The starting design is a nanobody modelled against the PTS EIIA type-2 domain-containing protein of Clostridium innocuum. No binding was measured, and every structure and outcome here is a computed prediction.

Target sequence: MSMEDVIVKQCILLKKDVQSKEDALHMLADCLNEEAYITDPSAFLKDIHKREEEFCTYVGHETAIPHAISNCVSKAGIAFLRSDKAFQYGSSDETVKLLFMLAIPKDSNEQHLRMLSSLATKLMHKEFREQLLNAKSISDVYEILMLH

Starting design: EVQLVESGGGLVEAGGSLRLSCVASGLTSGRTLPAWFRQVPGQEREFVSHITPDDSGTYYADSVKGRFTISRDNAKNAMYLQMNELKPDDTAVYYCAALQVFRTRGGFLIIKWFWGQGTQVTVSS

In silico complex, binder last:
């Protein structure tokens, strides 16, 4: 399973600002539903929130990776949102500019764990985060995600 | 309970070497990615080195490539950072880190970073 198998290009969203964490999550879940990666955005978001209750998905450096294993997931997919203005995500000092939503099917396997750990590893590289923050277009973001 | 304990820091002259060690305990089942970070006061903690998630290779920040070598000993749950040709710019608190990706009994998939307490490395000119 490679990044080109899971990155949903149509769900790469570049925003100047978002109203809230919940609004950003809704935009990504709705897009994954429109692209037929999930069957029910409201049910998927409930699974996302249940996962968040175990441990917050903030990973530092203004980046978060909300994810869930869900019966609503038809095939594994990653949606992405960048906000030029950071928004509150977790505790008071945890703000986000880079948000990755990962939809993982119920029958997930070792390849899904590898994908998630690979993404989390890349996100700790300053160069990777800066490429995403400085990208000028959706196509540029897609190429950055595909090459890494 | 996960614990990471670093050792091997100290004062060294420029051009010298140090070897940092990290012993881990309490790691859950699943995938573990060993890594080293460092932090200069007033700056963001920066990445130094990791072993790749599939254990097929290593990765280094450009500032240390060719001078630092990461390794591990799975039998001892230990990881090492050999630091050669040290420069004053390498002065920082060095942190052992472990990224774990695992499943809970409730069926959740968790990503979590675990951190050591840090060990000071000071390189004098």
């Amino acid at each position: 399973m490679s990044m080109e198998d899971v990155i949903v290009k149509q769900c790469i969203l570049l925003k100047k600002d978002v109203q809230s964490k919940e609004d950003a999550l809704h935009m990504l879940a709705d897009c994954l539903n429109e692209e037929a990666y999930i069957t029910d955005p409201s049910a998927f978001l409930k699974d996302i929130h249940k996962r968040e209750e175990e441990f917050c998905t903030y990973v530092g450096h203004e980046t978060a990776i909300p994810h869930a294993i869900s019966n609503c997931v038809s095939k594994a997919g990653i949606a992405f949102l960048r906000s030029d203005k950071a928004f509150q995500y977790g505790s008071s000092d945890e703000t986000v500019k880079l948000l990755f939503m990962l939809a993982i099917p119920k029958d997930s396997n070792e390849q899904h764990l590898r994908m998630l750990s690979s993404l989390a590893t890349k996100l700790m590289h300053k160069e990777f985060r800066e490429q995403l923050l400085n990208a000028k277009s959706i196509s540029d973001v897609y190429e950055i995600l595909m090459l890494h | 309970e996960v614990q990471l304990v670093e050792s091997g820091g100290g004062l060294v002259e420029a051009g010298g070497s140090l070897r940092l060690s990290c012993v881990a305990s309490g790691l859950t089942s699943g995938r573990t990615l060993p890594a080293w970070f460092r932090q200069v006061p007033g700056q963001e903690r920066e990445f130094v080195s990791h072993i790749t998630p599939d254990d097929s290779g290593t990765y280094y920040a450009d500032s240390v490539k060719g001078r630092f070598t990461i390794s591990r000993d799975n039998a001892k749950n230990a990881m090492y950072l050999q630091m050669n040709e040290l420069k004053p710019d390498d002065t920082a608190v060095y942190y052992c880190a472990a990224l774990q990706v695992f499943r809970t009994r409730g069926g959740f998939l968790i990503i979590k970073w675990f951190w050591g307490q840090g060990t000071q490395v000071t390189v004098s000119s």

Numbering runs sequentially along each chain, without an antibody scheme. The binder's CDR3 lies between the target's helix around Leu113 and a patch that includes Arg51, Glu54, Phe55 and His67. Its CDR1, CDR2 and framework also meet the target, between them covering target Thr121, Met124 and His125, and binder Arg31 forms a salt bridge with target Glu110. All mutations are in the binder, and each step is built on the running best and compared with it.

Step 1, p.His50Gln in CDR2, leaves predicted binding about the same. The histidine rests against target Thr121 and Met124 and hydrogen-bonds to target His125, whereas glutamine only grazes Thr121 and His125. Other contacts shift, including a new salt bridge from binder Glu44 to target Arg129, which may compensate. The histidine stays.

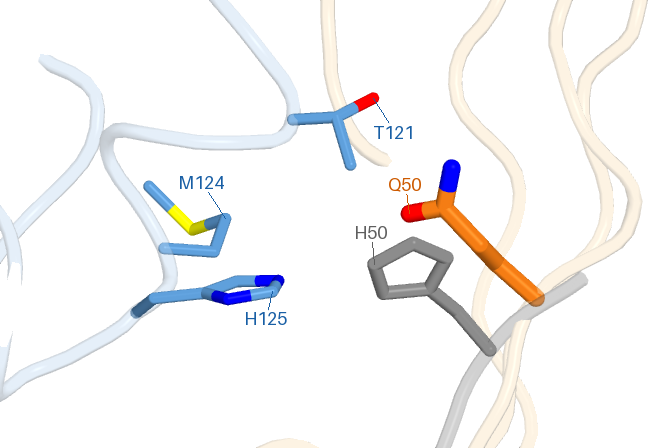
p.His50Gln beside target Thr121, Met124 and His125, with the old side chain gray, the new one orange and target residues blue. Each close-up shows one of several predicted models, with close polar atoms joined by dashes; the discussion ignores those that don't recur across predictions.

Step 2 combines p.Arg31Trp in CDR1 with p.Leu109Pro in CDR3, and predicted binding is far weaker, with no reliable placement on the target. Tryptophan cannot keep the arginine's salt bridge. The leucine's backbone hydrogen-bonds to target Arg51 and His67, and proline, being rigid and lacking an amide hydrogen, could disturb that arrangement. Either may be responsible, and neither is kept.

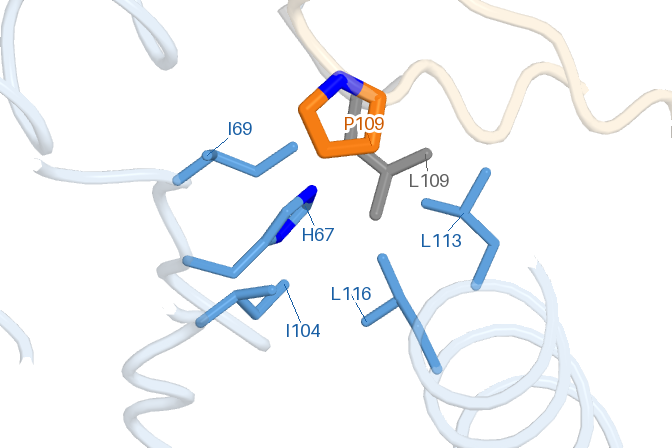
p.Leu109Pro with target His67, Ile69, Ile104, Leu113 and Leu116.

With p.Tyr59Ile in CDR2 and p.Leu109Gly, step 3 gives weaker predicted binding. Isoleucine hardly reaches target His125, where the tyrosine lay. Glycine preserves the backbone hydrogen bonds but gives up the leucine's contact with target Ile69, Leu113 and Leu116. Leaving that hydrophobic patch uncovered is a plausible cost, though it cannot be separated from the loss of the tyrosine. Both are dropped.

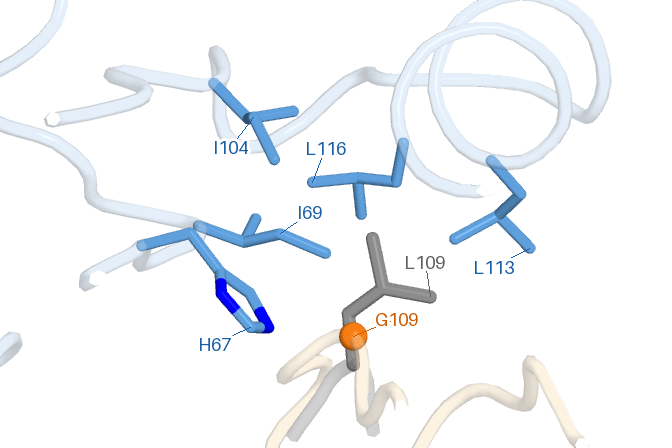
p.Leu109Gly with target His67, Ile69, Ile104, Leu113 and Leu116.

Step 4 brings p.Thr32Ile, p.Pro53Leu and p.Ile110Glu, one in each CDR, and is predicted to bind far more weakly. The complex becomes too uncertain to read and the set is discarded. Beforehand, the threonine has no steady contact, the proline touches target Ser117 and the isoleucine leans on target Arg51. Glutamate might pair with that arginine, but would also put negative charge near target Glu54.

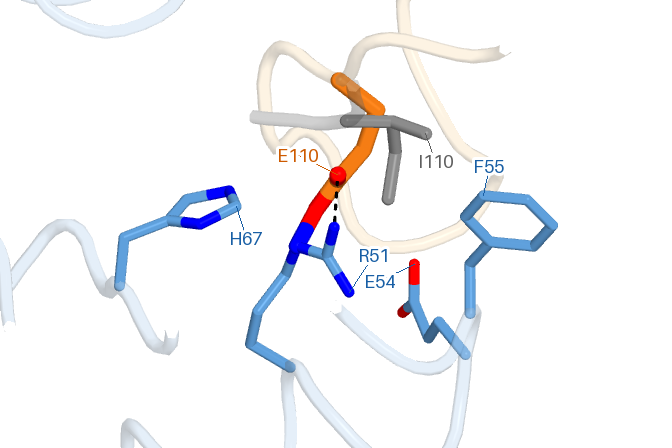
p.Ile110Glu with target Arg51, Glu54, Phe55 and His67.

In step 5, p.Ile110Ser alone makes predicted binding far weaker, again without a trustworthy pose. A small polar side chain cannot replace the isoleucine's nonpolar contact with target Arg51. Together with the glutamate variant, this suggests that the position needs hydrophobic bulk, either to meet the target or to shape the loop. The isoleucine remains.

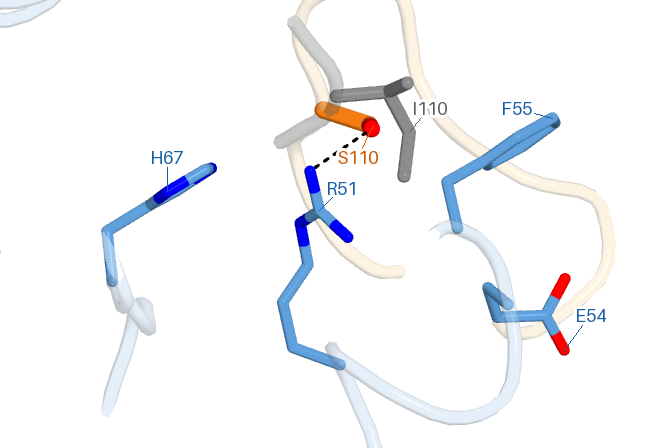
p.Ile110Ser with target Arg51, Glu54, Phe55 and His67.

Step 6 makes the CDR3 mutations p.Val101Tyr, p.Arg103Asn and p.Lys112Tyr; predicted binding is far weaker, and no dependable pose emerges. The valine fits against target Leu113, Leu116 and Ser117, where tyrosine may be too large. Asparagine may be too short to reproduce the arginine's hydrogen bonds to target Ser108, and the lysine's contact with target Phe55 is also at stake. The cause is unresolved, and all are set aside.

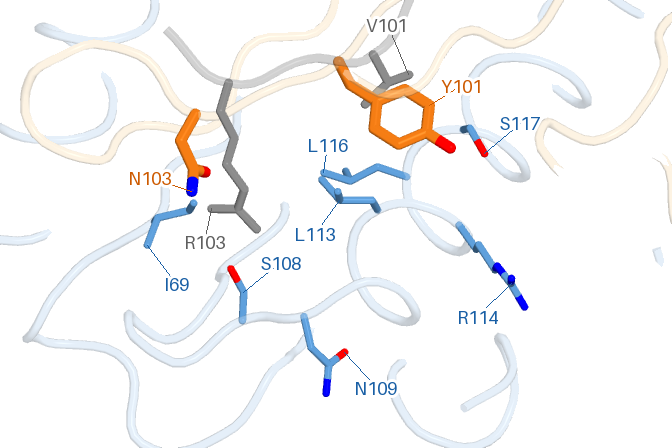
p.Val101Tyr and p.Arg103Asn with target Ile69, Ser108, Asn109, Leu113, Arg114, Leu116 and Ser117.

Predicted binding is stronger in step 7, with p.Leu109Ile. Isoleucine retains the backbone hydrogen bonds and the contacts with target Ile69, Leu113 and Leu116, and also reaches target Ile104. Moving the branch point closer to the backbone seems to give a better fit to this hydrophobic patch at the same side-chain size. This becomes the running best.

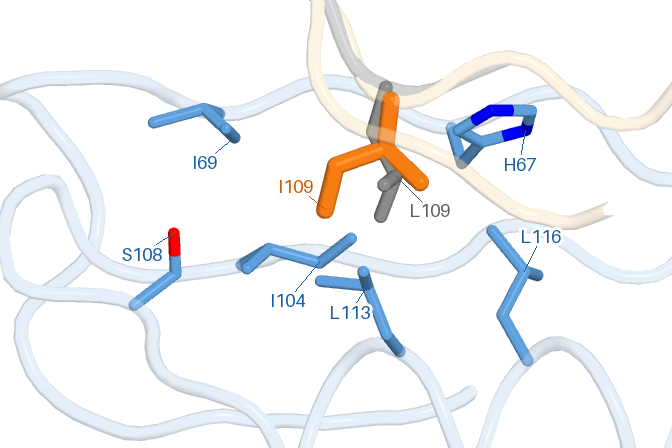
p.Leu109Ile with target His67, Ile69, Ile104, Ser108, Leu113 and Leu116.

Step 8, p.Gly107Asp in CDR3, makes no appreciable difference to predicted binding. The glycine only brushes target Ile69, while aspartate forms a salt bridge with target Lys106. Binder Arg103 meanwhile loses some contact with target Ser108. The new charge pair may barely repay the cost of shedding water, and it is not adopted.

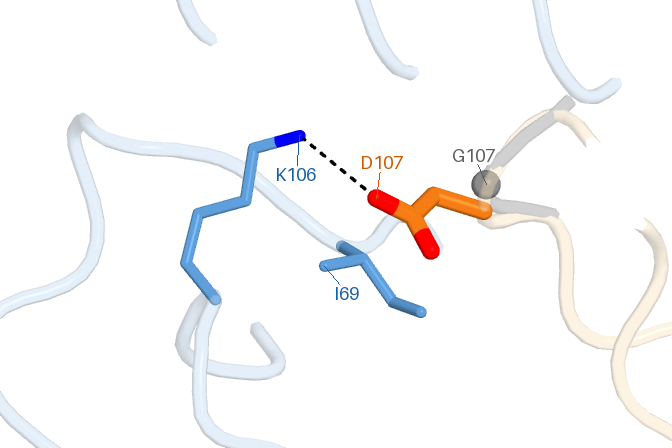
p.Gly107Asp with target Ile69 and Lys106.

Step 9 joins p.Arg103Tyr, p.Thr104Ser and p.Gly106Ser in CDR3 and strengthens predicted binding. Like the arginine, tyrosine hydrogen-bonds to target Ser108 and lies against target Leu113, but its backbone partner is now target Asn109. Both serines hydrogen-bond to target Glu54, where their predecessors had no steady contact. Hydroxyls suit a carboxylate, and the gain comes even though binder Ile109 loses touch with target Ile104. The credit belongs to the group, which is carried forward.

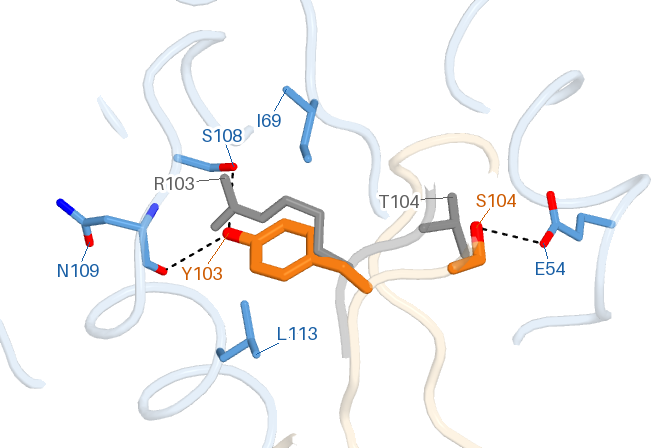
p.Arg103Tyr and p.Thr104Ser with target Glu54, Ile69, Ser108, Asn109 and Leu113.

For p.Tyr59Phe, p.Ser106Tyr and p.Phe108Val in step 10, predicted binding is far weaker, and the binder cannot be placed with confidence. Position 59 loses a hydroxyl beside target His125, a bulky ring replaces the serine bonded to target Glu54, and valine offers less surface than the phenylalanine spanning target Lys50, Arg51 and Glu54. Any of these could contribute, and the running best is unchanged.

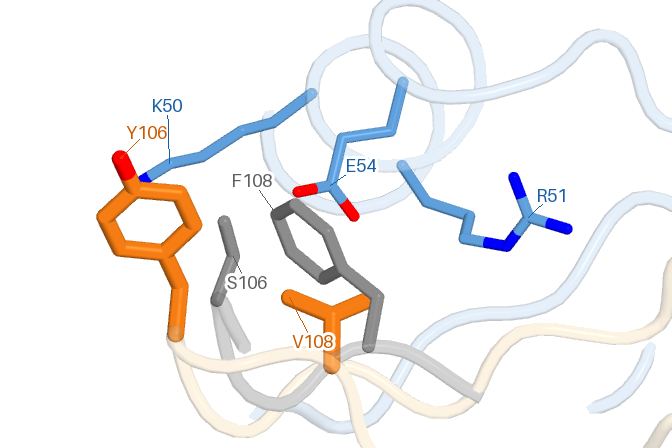
p.Phe108Val and p.Ser106Tyr with target Lys50, Arg51 and Glu54.

Step 11 tries p.Leu33Asn in CDR1 with p.Phe102Val and p.Tyr103Phe in CDR3, and predicted binding comes out far weaker. Asparagine trades the leucine's contact with target Thr121 and Met124 for a hydrogen bond to Thr121, and position 102 loses its faint touch on target Leu113. At 103, phenylalanine meets target Ile69 and Leu113 but cannot make the hydroxyl's bonds to target Ser108 and Asn109. Binder Ser104 and Ser106 also let go of target Glu54, so the damage looks spread out. Nothing is retained.

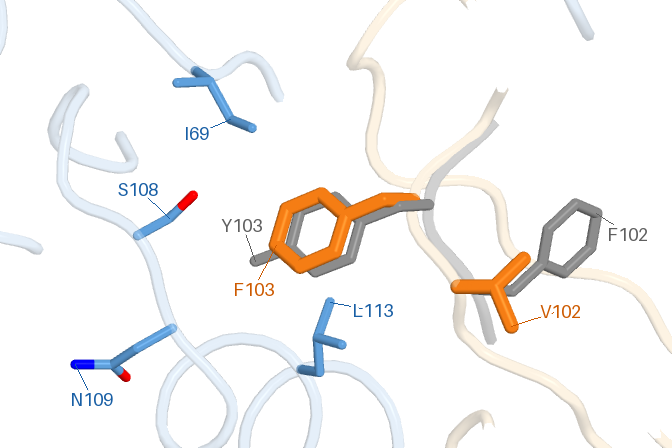
p.Tyr103Phe and p.Phe102Val with target Ile69, Ser108, Asn109 and Leu113.

Far weaker binding is predicted for step 12, which carries p.Pro53Phe, p.Ser104Val and p.Ser106Pro. Neither valine nor proline can replace the serines' hydrogen bonds to target Glu54. Phenylalanine makes fuller contact with target Ser117 than the old proline does, but binder Arg31 loses its packing against target Leu113, Arg114 and Ser117, perhaps displaced by the ring. These mutations are left behind.

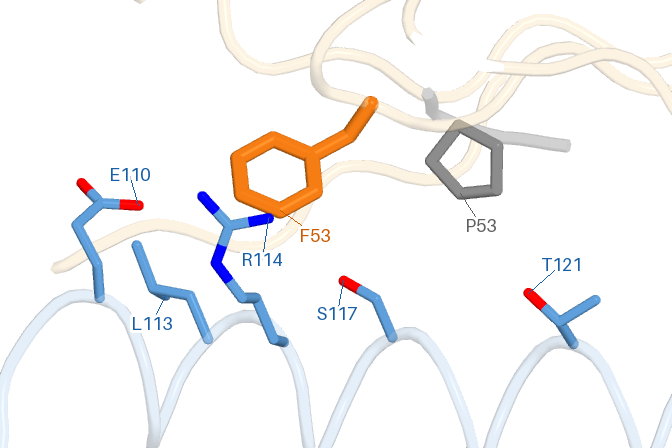
p.Pro53Phe with target Glu110, Leu113, Arg114, Ser117 and Thr121.

Step 13 pairs p.Leu99Ala with p.Ser106Arg in CDR3, making predicted binding far weaker and the pose uncertain. Alanine may leave a gap where the leucine meets target Ala120. Arginine could in principle pair with target Glu54, but may be too large for the serine's place. As with the other replacements of binder Ser106, its own effect is not isolated. The pair is dropped.

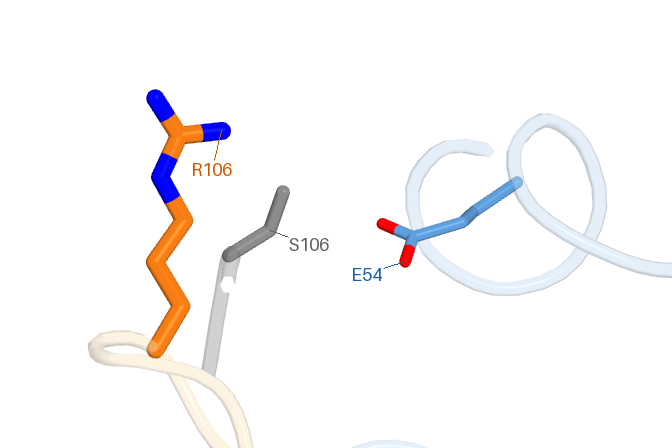
p.Ser106Arg near target Glu54, with the variant laid onto the earlier design's pose.

On its own, p.Ile111Lys in step 14 leaves predicted binding far weaker, with no credible pose. This CDR3 isoleucine sits against target Ile65, His67 and Leu116. Lysine would push a charge into largely nonpolar surroundings, which probably explains the loss. The isoleucine is kept.

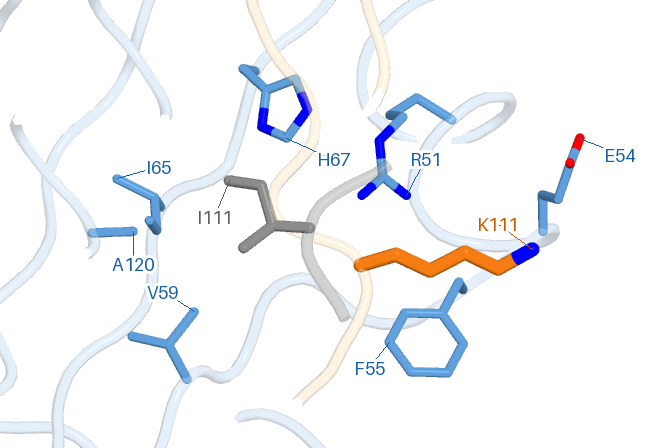
p.Ile111Lys laid onto the earlier design's pose, with target Arg51, Glu54, Phe55, Val59, Ile65, His67 and Ala120.

Predicted binding holds level in step 15, with p.Phe108Tyr. Both rings lie against target Lys50, Arg51 and Glu54, and the added hydroxyl gains no hydrogen bond to the target. Binder Ile110 loses its contact with target Arg51 at no evident cost, hinting that its value does not rest on that partner. The mutation is not carried forward.

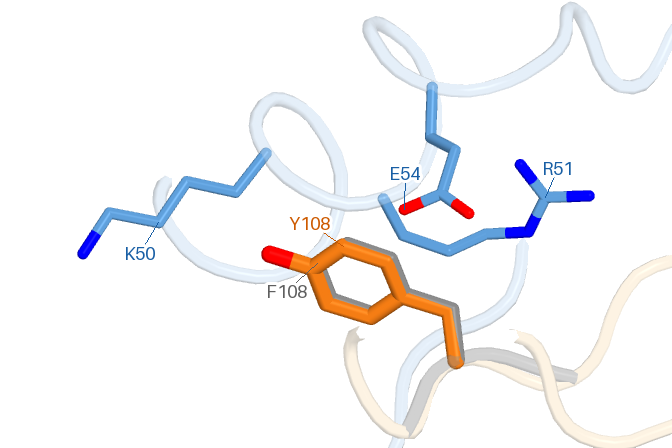
p.Phe108Tyr with target Lys50, Arg51 and Glu54.

Step 16 combines p.Phe108Asn and p.Trp113Met in CDR3, and the prediction is for stronger binding. Asparagine gives up target Lys50, stays against Arg51 and hydrogen-bonds to Glu54, while binder Ser106 loses its own bond to that glutamate. Methionine maintains the tryptophan's contact with target Met124, which binder Leu99 now reaches and binder His50 leaves. The backbone of binder Arg45 also gains a hydrogen bond to target His61. An amide suited to a charged patch and a flexible neighbor for target Met124 could both help, and they enter the running best together.

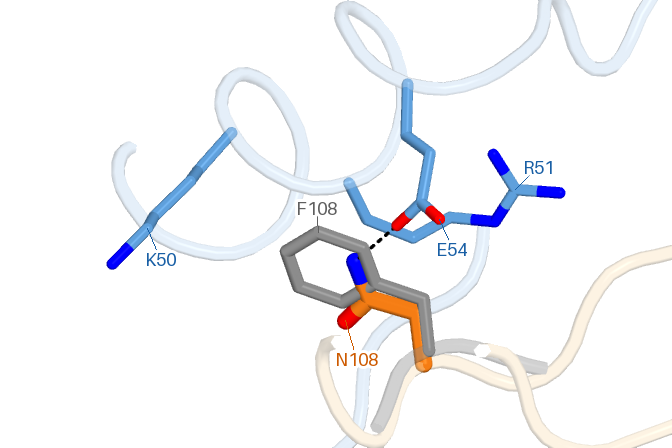
p.Phe108Asn with target Lys50, Arg51 and Glu54.

In step 17, p.Lys112Arg leaves predicted binding essentially unchanged. Both side chains rest against target Phe55, so either long, positively charged residue appears to serve beside this ring. The lysine stays.

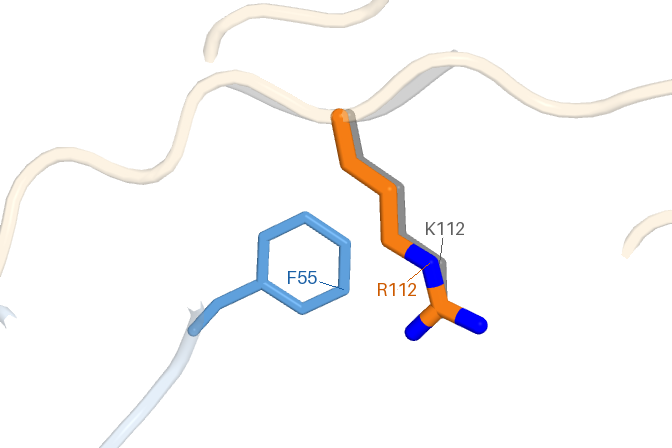
p.Lys112Arg with target Phe55.

Step 18, p.Tyr103Asp, weakens predicted binding. Aspartate loses the tyrosine's hydrogen bonds to target Ser108 and Asn109 and scarcely meets target Leu113. Binder Ser106 regains its bond to target Glu54, but this does not make up the difference. The position seems to need both reach and a hydrogen-bonding tip, which arginine and tyrosine have and asparagine, phenylalanine and aspartate do not combine. The tyrosine is retained.

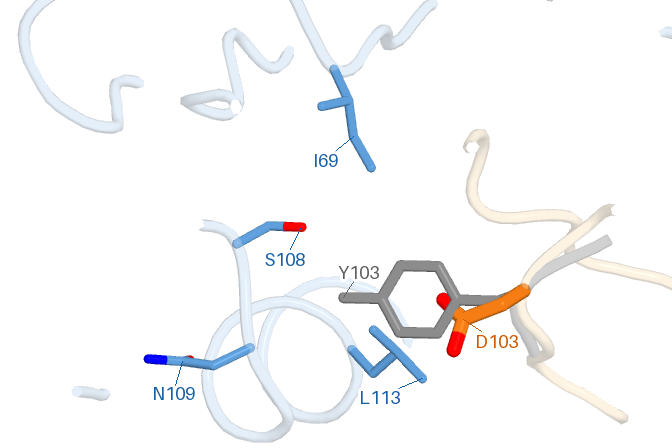
p.Tyr103Asp with target Ile69, Ser108, Asn109 and Leu113.

The best design overall comes from step 16 and carries p.Arg103Tyr, p.Thr104Ser, p.Gly106Ser, p.Phe108Asn, p.Leu109Ile and p.Trp113Met, all in CDR3. Its interface is confidently modelled, and its predicted binding is far stronger than that of the starting design.

Final design: EVQLVESGGGLVEAGGSLRLSCVASGLTSGRTLPAWFRQVPGQEREFVSHITPDDSGTYYADSVKGRFTISRDNAKNAMYLQMNELKPDDTAVYYCAALQVFYSRSGNIIIKMFWGQGTQVTVSS

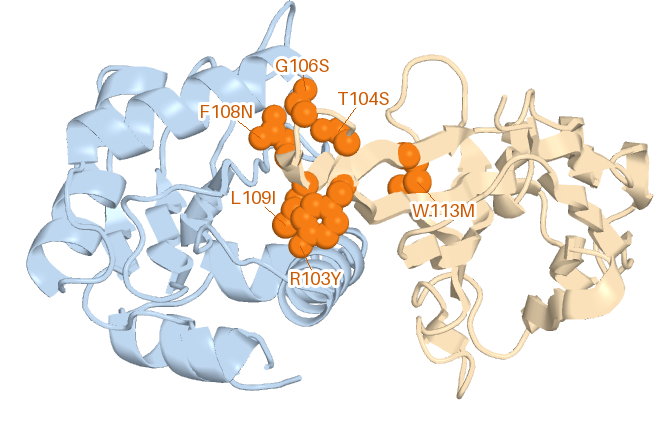
The whole final complex, with the target pale blue, the binder pale orange and the side chains that differ from the start as orange spheres.

Against this target, the predictions favor a hydrophobic CDR3 core, with isoleucine at binder positions 109, 110 and 111. These cover target Ile69, Leu113, Leu116, Ile65 and Phe55, while the backbone at 109 bonds to target Arg51 and His67. Around that core they favor tyrosine at binder 103, reaching target Ser108 and Asn109, and small neutral hydrogen-bond donors facing target Glu54, namely binder Ser104 and Asn108, although these polar residues were gained only in combinations. Binder Leu33, Phe37, Phe47, Leu99 and Met113 give target Met124 a nonpolar surround, and binder Arg31 pairs with target Glu110, but none of their individual contributions is established.

The modelled interface tolerates glutamine at binder 50, aspartate at 107 and arginine at 112, without gain. The clearest things to avoid are a small polar residue at binder 110, a positive charge at 111 and a short acidic residue at 103. Proline or glycine at 109, and bulky residues or proline at 106, also merit caution, though they appear only alongside other mutations.